The target is a YokE-like PH domain-containing protein from Sphingobacterium.

Target sequence: MTAQTPEEFIYKGKRYQSLYAEPLDQYLQKQNFEFQPIASSCWRGYSGLWVISDNKLFLTHFSGAIRIYQTEKNEFSPDRSYEIKNISLNYLFPNQQNVFAKWFSGEIKLVKRIKLSGDNYHDTVYKNLIQLTFEKGIIVNEEIRENKRSFFSKWFYF

Starting minibinder: SLTPEEEAEYIALIPELAIELHALVAESLKKYDSFSKKQRKQFKQTMRDFKAEMNKNGEKMSLQEYAQLVMDTIAKLKDVLAQ

Predicted structure:
């Protein structure tokens, strides 16, 4: 089946992924955007590139698709037409290039992808991860942990 | 802890549950344009909750805990599709 496109992180000069972390979601929950699922590999309808620098989390690139409903044309219709608008970082954060993720508190589990075949990341085995704990966008703890679930990683990464 | 027999049963069950969950997600995406706003919101919340639980506890779940999470997610998606 289809693995989800992970968020990408640059930390200490290296590129990592987090299979399930979506740090922008805490911000987006307070907004009135309706993201269009881009594909079976990206139900959230967006992706970001994050940079962790000076113990701070920054959003530096963003691509997403939102629905825009035509309220005036559908005033008397139960079915509403909509348009898809592709948006970038400037749409969410006007005139900002490295957005400090001050809204985000939680954990991000960074993995270095191990490419077993080069065809499908769903089957990748991860040996170690870096667990970062954030409070208001700032790292308050870092732990290197063994990934003990490698045998079942295919079935646990939906 | 599980006996070897119980472990073998869960090892066999989990791929079947994963296949069903993937099929329900695929059906939901195929029908997404026909969903009401409520159904679209429920679908996204169901998937967000699944990902949040996997992010928090995924590497530490027992086979039983994972199976339960997937079964709960399946039930929620079936409810969305049945509306």
């Amino acid at each position: 089946m289809t693995a989800q496109t992970p968020e990408e992180f640059i930390y200490k000069g290296k590129r990592y992924q987090s299979l399930y972390a979506e740090p922008l979601d805490q911000y987006l929950q307070k907004q009135n955007f309706e993201f269009q699922p881009i594909a079976s590999s990206c139900w959230r309808g967006y992706s970001g590139l994050w940079v962790i620098s000076d113990n701070k989390l920054f959003l530096t690139h963003f691509s997403g698709a939102i629905r825009i409903y035509q309220t005036e044309k559908n005033e008397f219709s139960p079915d509403r037409s909509y348009e898809i608008k592709n948006i970038s970082l400037n749409y969410l954060f006007p005139n900002q290039q490295n957005v400090f993720a001050k809204w985000f508190s939680g954990e991000i589990k960074l993995v270095k992808r191990i490419k077993l075949s080069g065809d499908n990341y769903h089957d990748t085995v991860y040996k170690n991860l870096i667990q970062l704990t954030f409070e208001k966008g700032i790292i308050v703890n870092e732990e290197i942990r063994e990934n003990k679930r490698s045998f079942f990683s295919k079935w646990f990464y939906f | 802890s599980l006996t070897p027999e119980e472990e073998a049963e869960y090892i066999a069950l989990i791929p079947e549950l994963a296949i069903e969950l993937h099929a329900l997600v695929a059906e939901s995406l195929k029908k997404y344009d026909s969903f009401s706003k409520k159904q679209r919101k429920q679908f996204k919340q169901t998937m967000r909750d699944f990902k949040a639980e996997m992010n928090k506890n995924g590497e530490k779940m027992s086979l039983q805990e994972y199976a339960q999470l997937v079964m709960d997610t399946i039930a929620k998606l079936k409810d969305v599709l049945a509306q």

All structures and outcomes here are computed predictions, not laboratory measurements.

## Mutant 1

Problem: Binder P15 touches target W155, S28 has no steady partner, and L29 meets target P37, S40 and W43. What does P15K+S28H+L29F do?

Solution: It is predicted to be helpful and becomes the baseline. K15 keeps target W155 and H28 stays unengaged. F29 spans target P37, I38, A39 and S40, suggesting that a broad ring suits this loop.

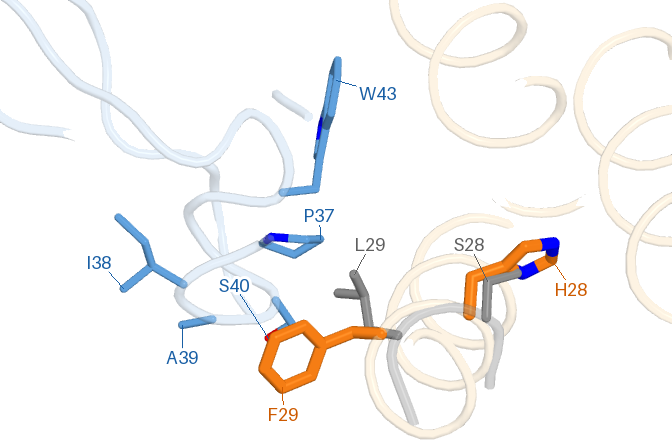
L29F and S28H with target P37–S40 and W43 (old side chains gray, new orange, target blue). In every panel, a dashed line is a polar contact in that particular model; the text follows the consensus of the predictions, so the two can differ.

## Mutant 2

Problem: Binder N55 contacts target Y20, E107 and K109, K60 grazes target R149, and Y66 meets target F152 and F156. How does N55W+K60Y+Y66V fare?

Solution: It is a poorer predicted binder. Y60 reaches target K148, but W55 drops a hydrogen bond to target E107's backbone and V66 retains only target F152. The missing bond may contribute.

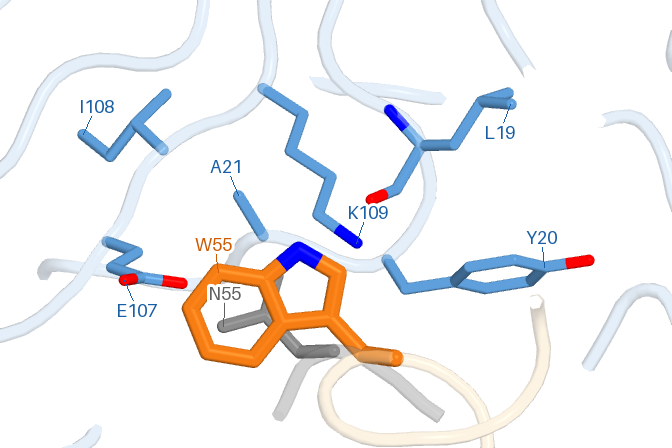
N55W with target Y20, E107 and K109.

## Mutant 3

Problem: Binder F29 covers target P37 through S40. What follows from the reversal F29L?

Solution: It is expected to hurt. Leucine regains target W43 but gives up I38 and A39. This lone replacement shows that phenylalanine is favored, probably for its fuller coverage of the loop.

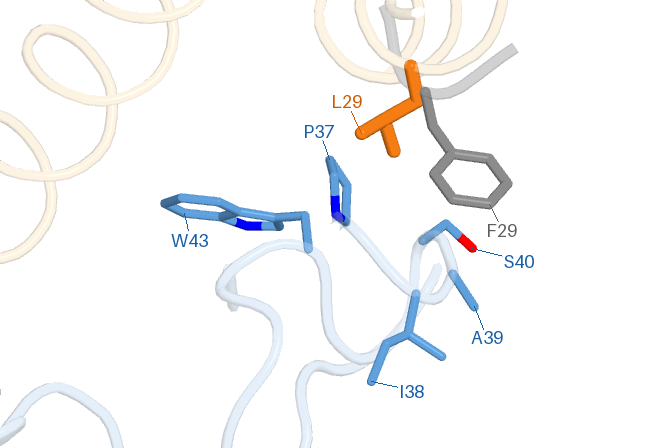
F29L with target P37–S40 and W43.

## Mutant 4

Problem: Binder L21 touches target F158, R40 contacts target E34, R67 and Y69, and K56 brushes target K109. What about L21A+R40S+K56G?

Solution: Predicted binding diminishes sharply. A21 has no steady partner, S40 hydrogen-bonds to target K73, and G56 remains peripheral. Losing the salt bridge to target E34 is one plausible cost.

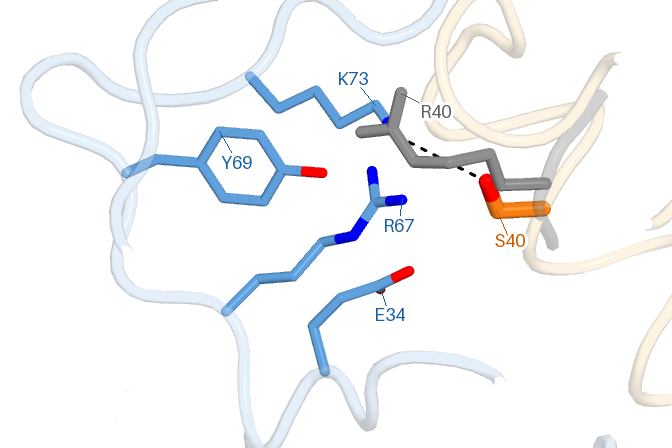
R40S with target E34, R67, Y69 and K73.

## Mutant 5

Problem: Binder K44 and N55 hydrogen-bond to the target backbone at F35 and E107 respectively, while R48 salt-bridges target D25. What does K44I+R48L+N55Y do?

Solution: It is predicted to be very harmful. The binder shifts, with I44 against target P37, Y55 against target Y20 and L48 scarcely engaged. Shedding those polar links together may explain it.

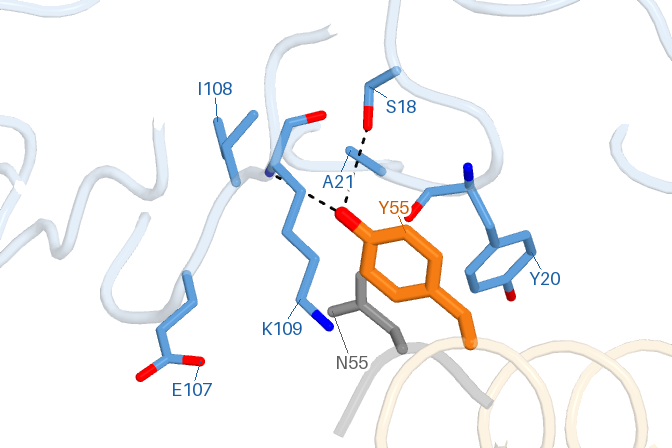
N55Y with target Y20, E107 and K109.

## Mutant 6

Problem: Binder I14 touches target F152 and F156, M47 meets target W43 and F158, and R48 pairs with target D25. How does I14A+M47I+R48W compare?

Solution: It is a much poorer predicted binder. W48 rests against target D25 and Q29, but A14 and I47 largely disengage, perhaps being too short to reach the aromatic rings.

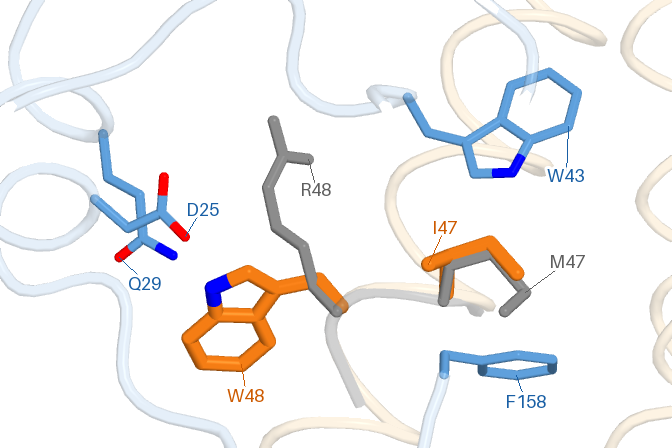
R48W and M47I with target D25, Q29, W43 and F158.

## Mutant 7

Problem: Binder K15 touches target W155, M54 meets target Y20, and M61's backbone hydrogen-bonds to target R149. What comes of K15R+M54Q+M61F?

Solution: The combination is predicted to be deleterious. Each replacement keeps its partner, so these contacts offer no explanation. Elsewhere, binder Y32 and D33 lose target Q36.

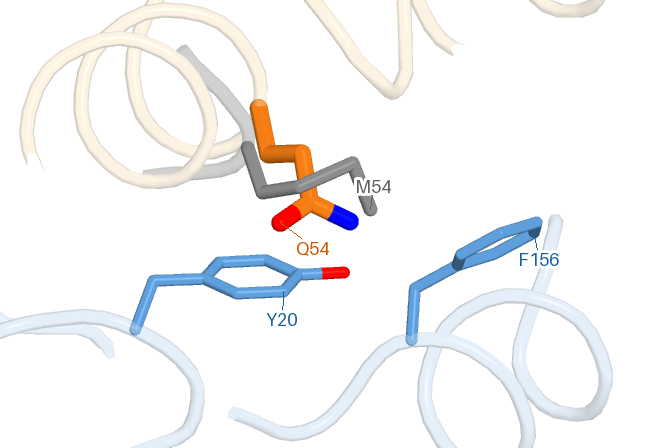
M54Q with target Y20 and F156.

## Mutant 8

Problem: Binder Y32 lies against target Q36, P37 and R67. What is the effect of Y32R?

Solution: It is predicted to diminish binding. R32 gains a salt bridge to target E34 but sits near target R67, another positive charge. Repulsion and the missing ring may outweigh the gain.

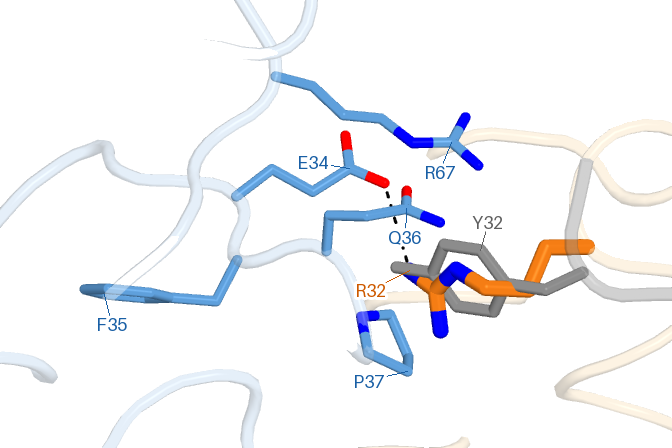
Y32R with target E34–P37 and R67.

## Mutant 9

Problem: Binder L21 leans on target F158. Does L21T matter?

Solution: It is predicted to be neutral, and the baseline keeps leucine. T21 instead touches target M1 and hydrogen-bonds to its backbone, possibly offsetting the lost hydrophobic contact.

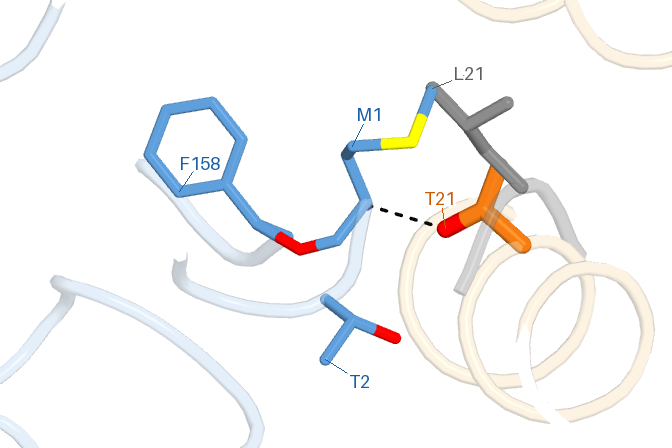
L21T with target M1, T2 and F158.

## Mutant 10

Problem: Binder F29 covers target P37 through S40, K44 contacts target F35 and P37, and R48 pairs with target D25. What about F29H+K44M+R48Q?

Solution: It is expected to hurt badly. H29 misses target I38, while M44 and Q48 settle against target W43 without the earlier polar links. No single loss can be assigned the blame.

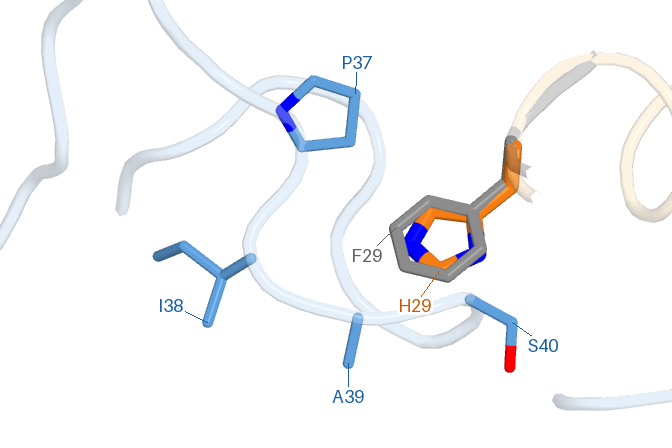
F29H with target P37–S40.

## Mutant 11

Problem: Binder L21 touches target F158, while D33 and R48 salt-bridge target R67 and D25 respectively. What does L21A+D33G+R48E do?

Solution: It is predicted to be strongly deleterious, and the binder cannot be reliably placed. Plausibly, glycine removes a charge pair and loosens the helix, while glutamate repels target D25.

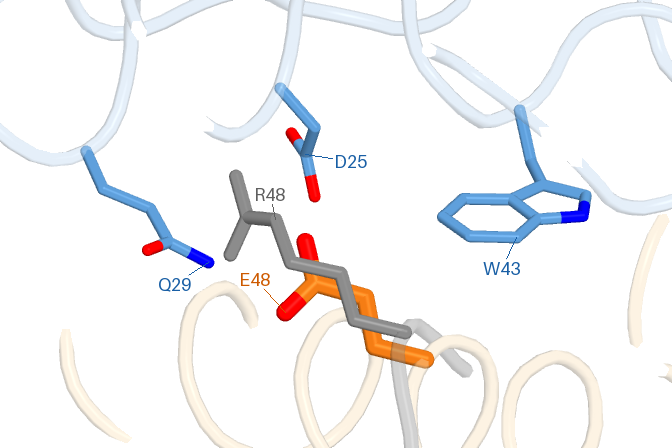
R48E with target D25, Q29 and W43.

## Mutant 12

Problem: Binder H22 meets target M1 and F158, while F29 and Y32 lie along the target loop around P37. How does H22F+F29Q+Y32V fare?

Solution: Expected binding falls steeply. No dependable bound arrangement emerges, so the new contacts are unknown. Withdrawing both rings from that loop is a possible cause.

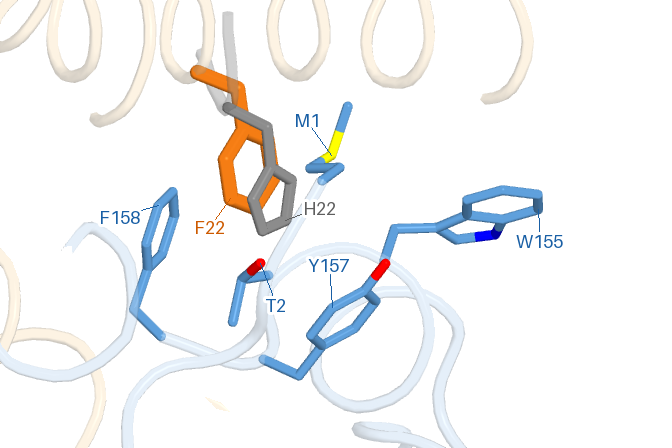
H22F with target M1, W155 and F158.

## Mutant 13

Problem: Binder Y66, in the third helix, touches target F152 and F156. What happens with Y66L?

Solution: It is predicted to boost binding and joins the baseline. L66 keeps target F152, while binder I14 gains target W155 and binder L21 gains target F156. Leucine may let its neighbors settle closer. Valine made similar contacts in mutant 2, where other replacements obscure its effect.

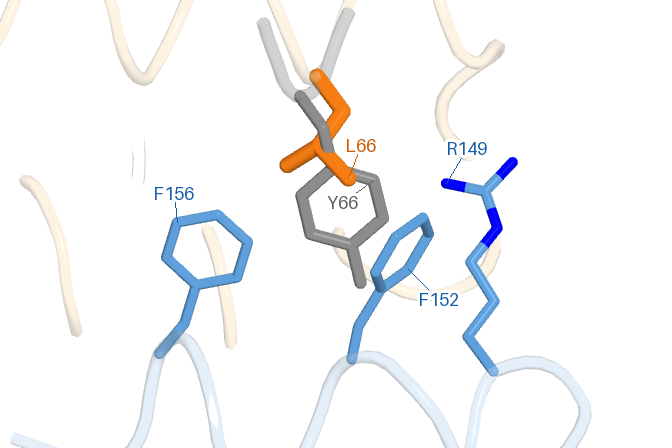
Y66L with target R149, F152 and F156.

## Mutant 14

Problem: Binder F29 covers target P37 through S40, F43 touches target W43, and L63 meets target F152. What does F29N+F43L+L63Y bring?

Solution: A far poorer predicted binder results. N29 joins L43 against target W43, and Y63 moves to target F151. Reduced coverage around target P37 probably contributes.

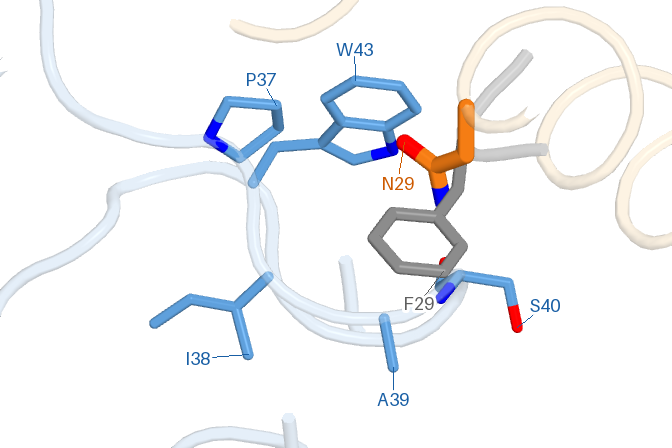
F29N with target P37–S40 and W43.

## Mutant 15

Problem: Binder F35 has no steady partner, and K44 contacts target F35, P37 and W43. Binder K51 touches target Y20 and F158 and salt-bridges target E22, near target R44. What about F35L+K44Q+K51L?

Solution: The set is predicted to be beneficial and becomes the baseline. L35 stays unengaged, Q44 hydrogen-bonds to target W43's backbone, and L51 nestles among target Y20, W43 and F158. A hydrophobic side chain may suit these rings while relieving repulsion from target R44, though no replacement is tested alone.

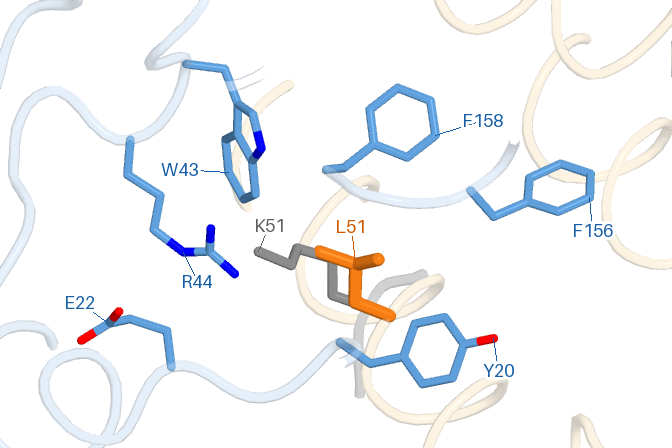
K51L with target Y20, E22, W43, R44 and F158.

## Mutant 16

Problem: Binder A26 grazes target S40, F50 touches target F156 and F158, and L51 meets target Y20, W43 and F158. How does A26R+F50W+L51Y compare?

Solution: It is predicted to be harmful. R26 rests on target S40, W50 trades target F158 for Y20, and Y51 hydrogen-bonds to target W43. Binder I11 and I14 lose target W155, so the added bulk may disturb the fit elsewhere.

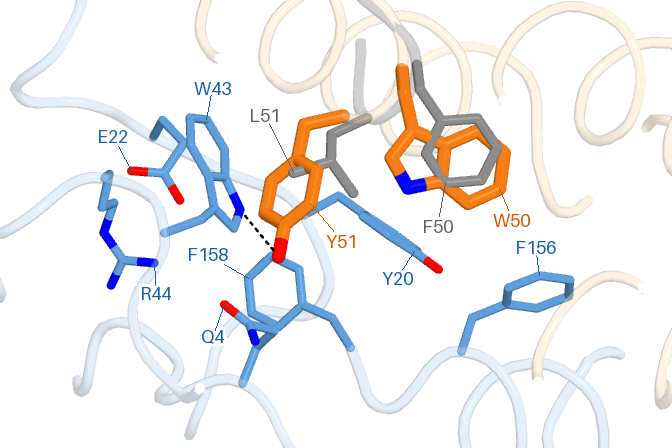
L51Y and F50W with target Y20, W43, F156 and F158.

## What the predictions favor

The best design is mutant 15, a far better predicted binder than the start. It carries P15K+S28H+L29F+F35L+K44Q+K51L+Y66L.

Final sequence: SLTPEEEAEYIALIKELAIELHALVAEHFKKYDSLSKKQRKQFQQTMRDFLAEMNKNGEKMSLQELAQLVMDTIAKLKDVLAQ

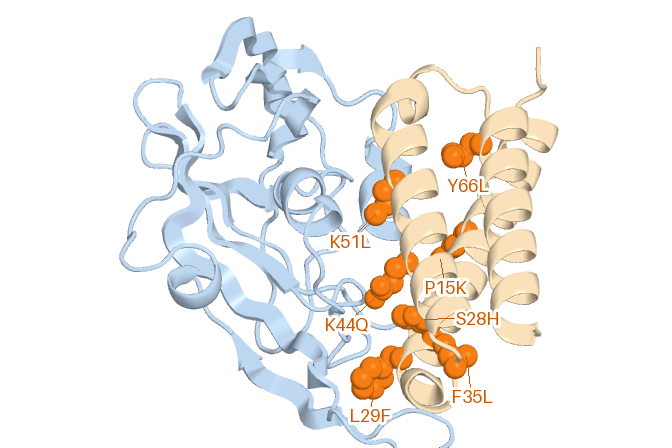
The final complex, with target pale blue, binder pale orange and side chains that differ from the start as orange spheres.

Along the target loop from Q36 to S40, the predictions favor aromatic rings, with single replacements supporting binder F29 and Y32. The target's own rings (Y20, W43, F152, W155, F156 and F158) are met by hydrophobic binder I14, M47, F50, L51, M54, L63 and L66. Of these, only leucine at 66 is tested alone. Binder position 21 accepts leucine or threonine.

The favored design also keeps polar links: binder D33 with target R67, binder R40 with target E34, and binder Q44 and N55 with the target backbone. Binder R48 stays beside target D25 and Q29, and every mutant replacing it is a much poorer predicted binder, though each includes other replacements.

The predictions disfavor leucine at binder position 29 and arginine at 32. Less certainly, they argue against polar residues at 29, shortening 14 and 47, removing several polar links at once, and enlarging 50 and 51 together.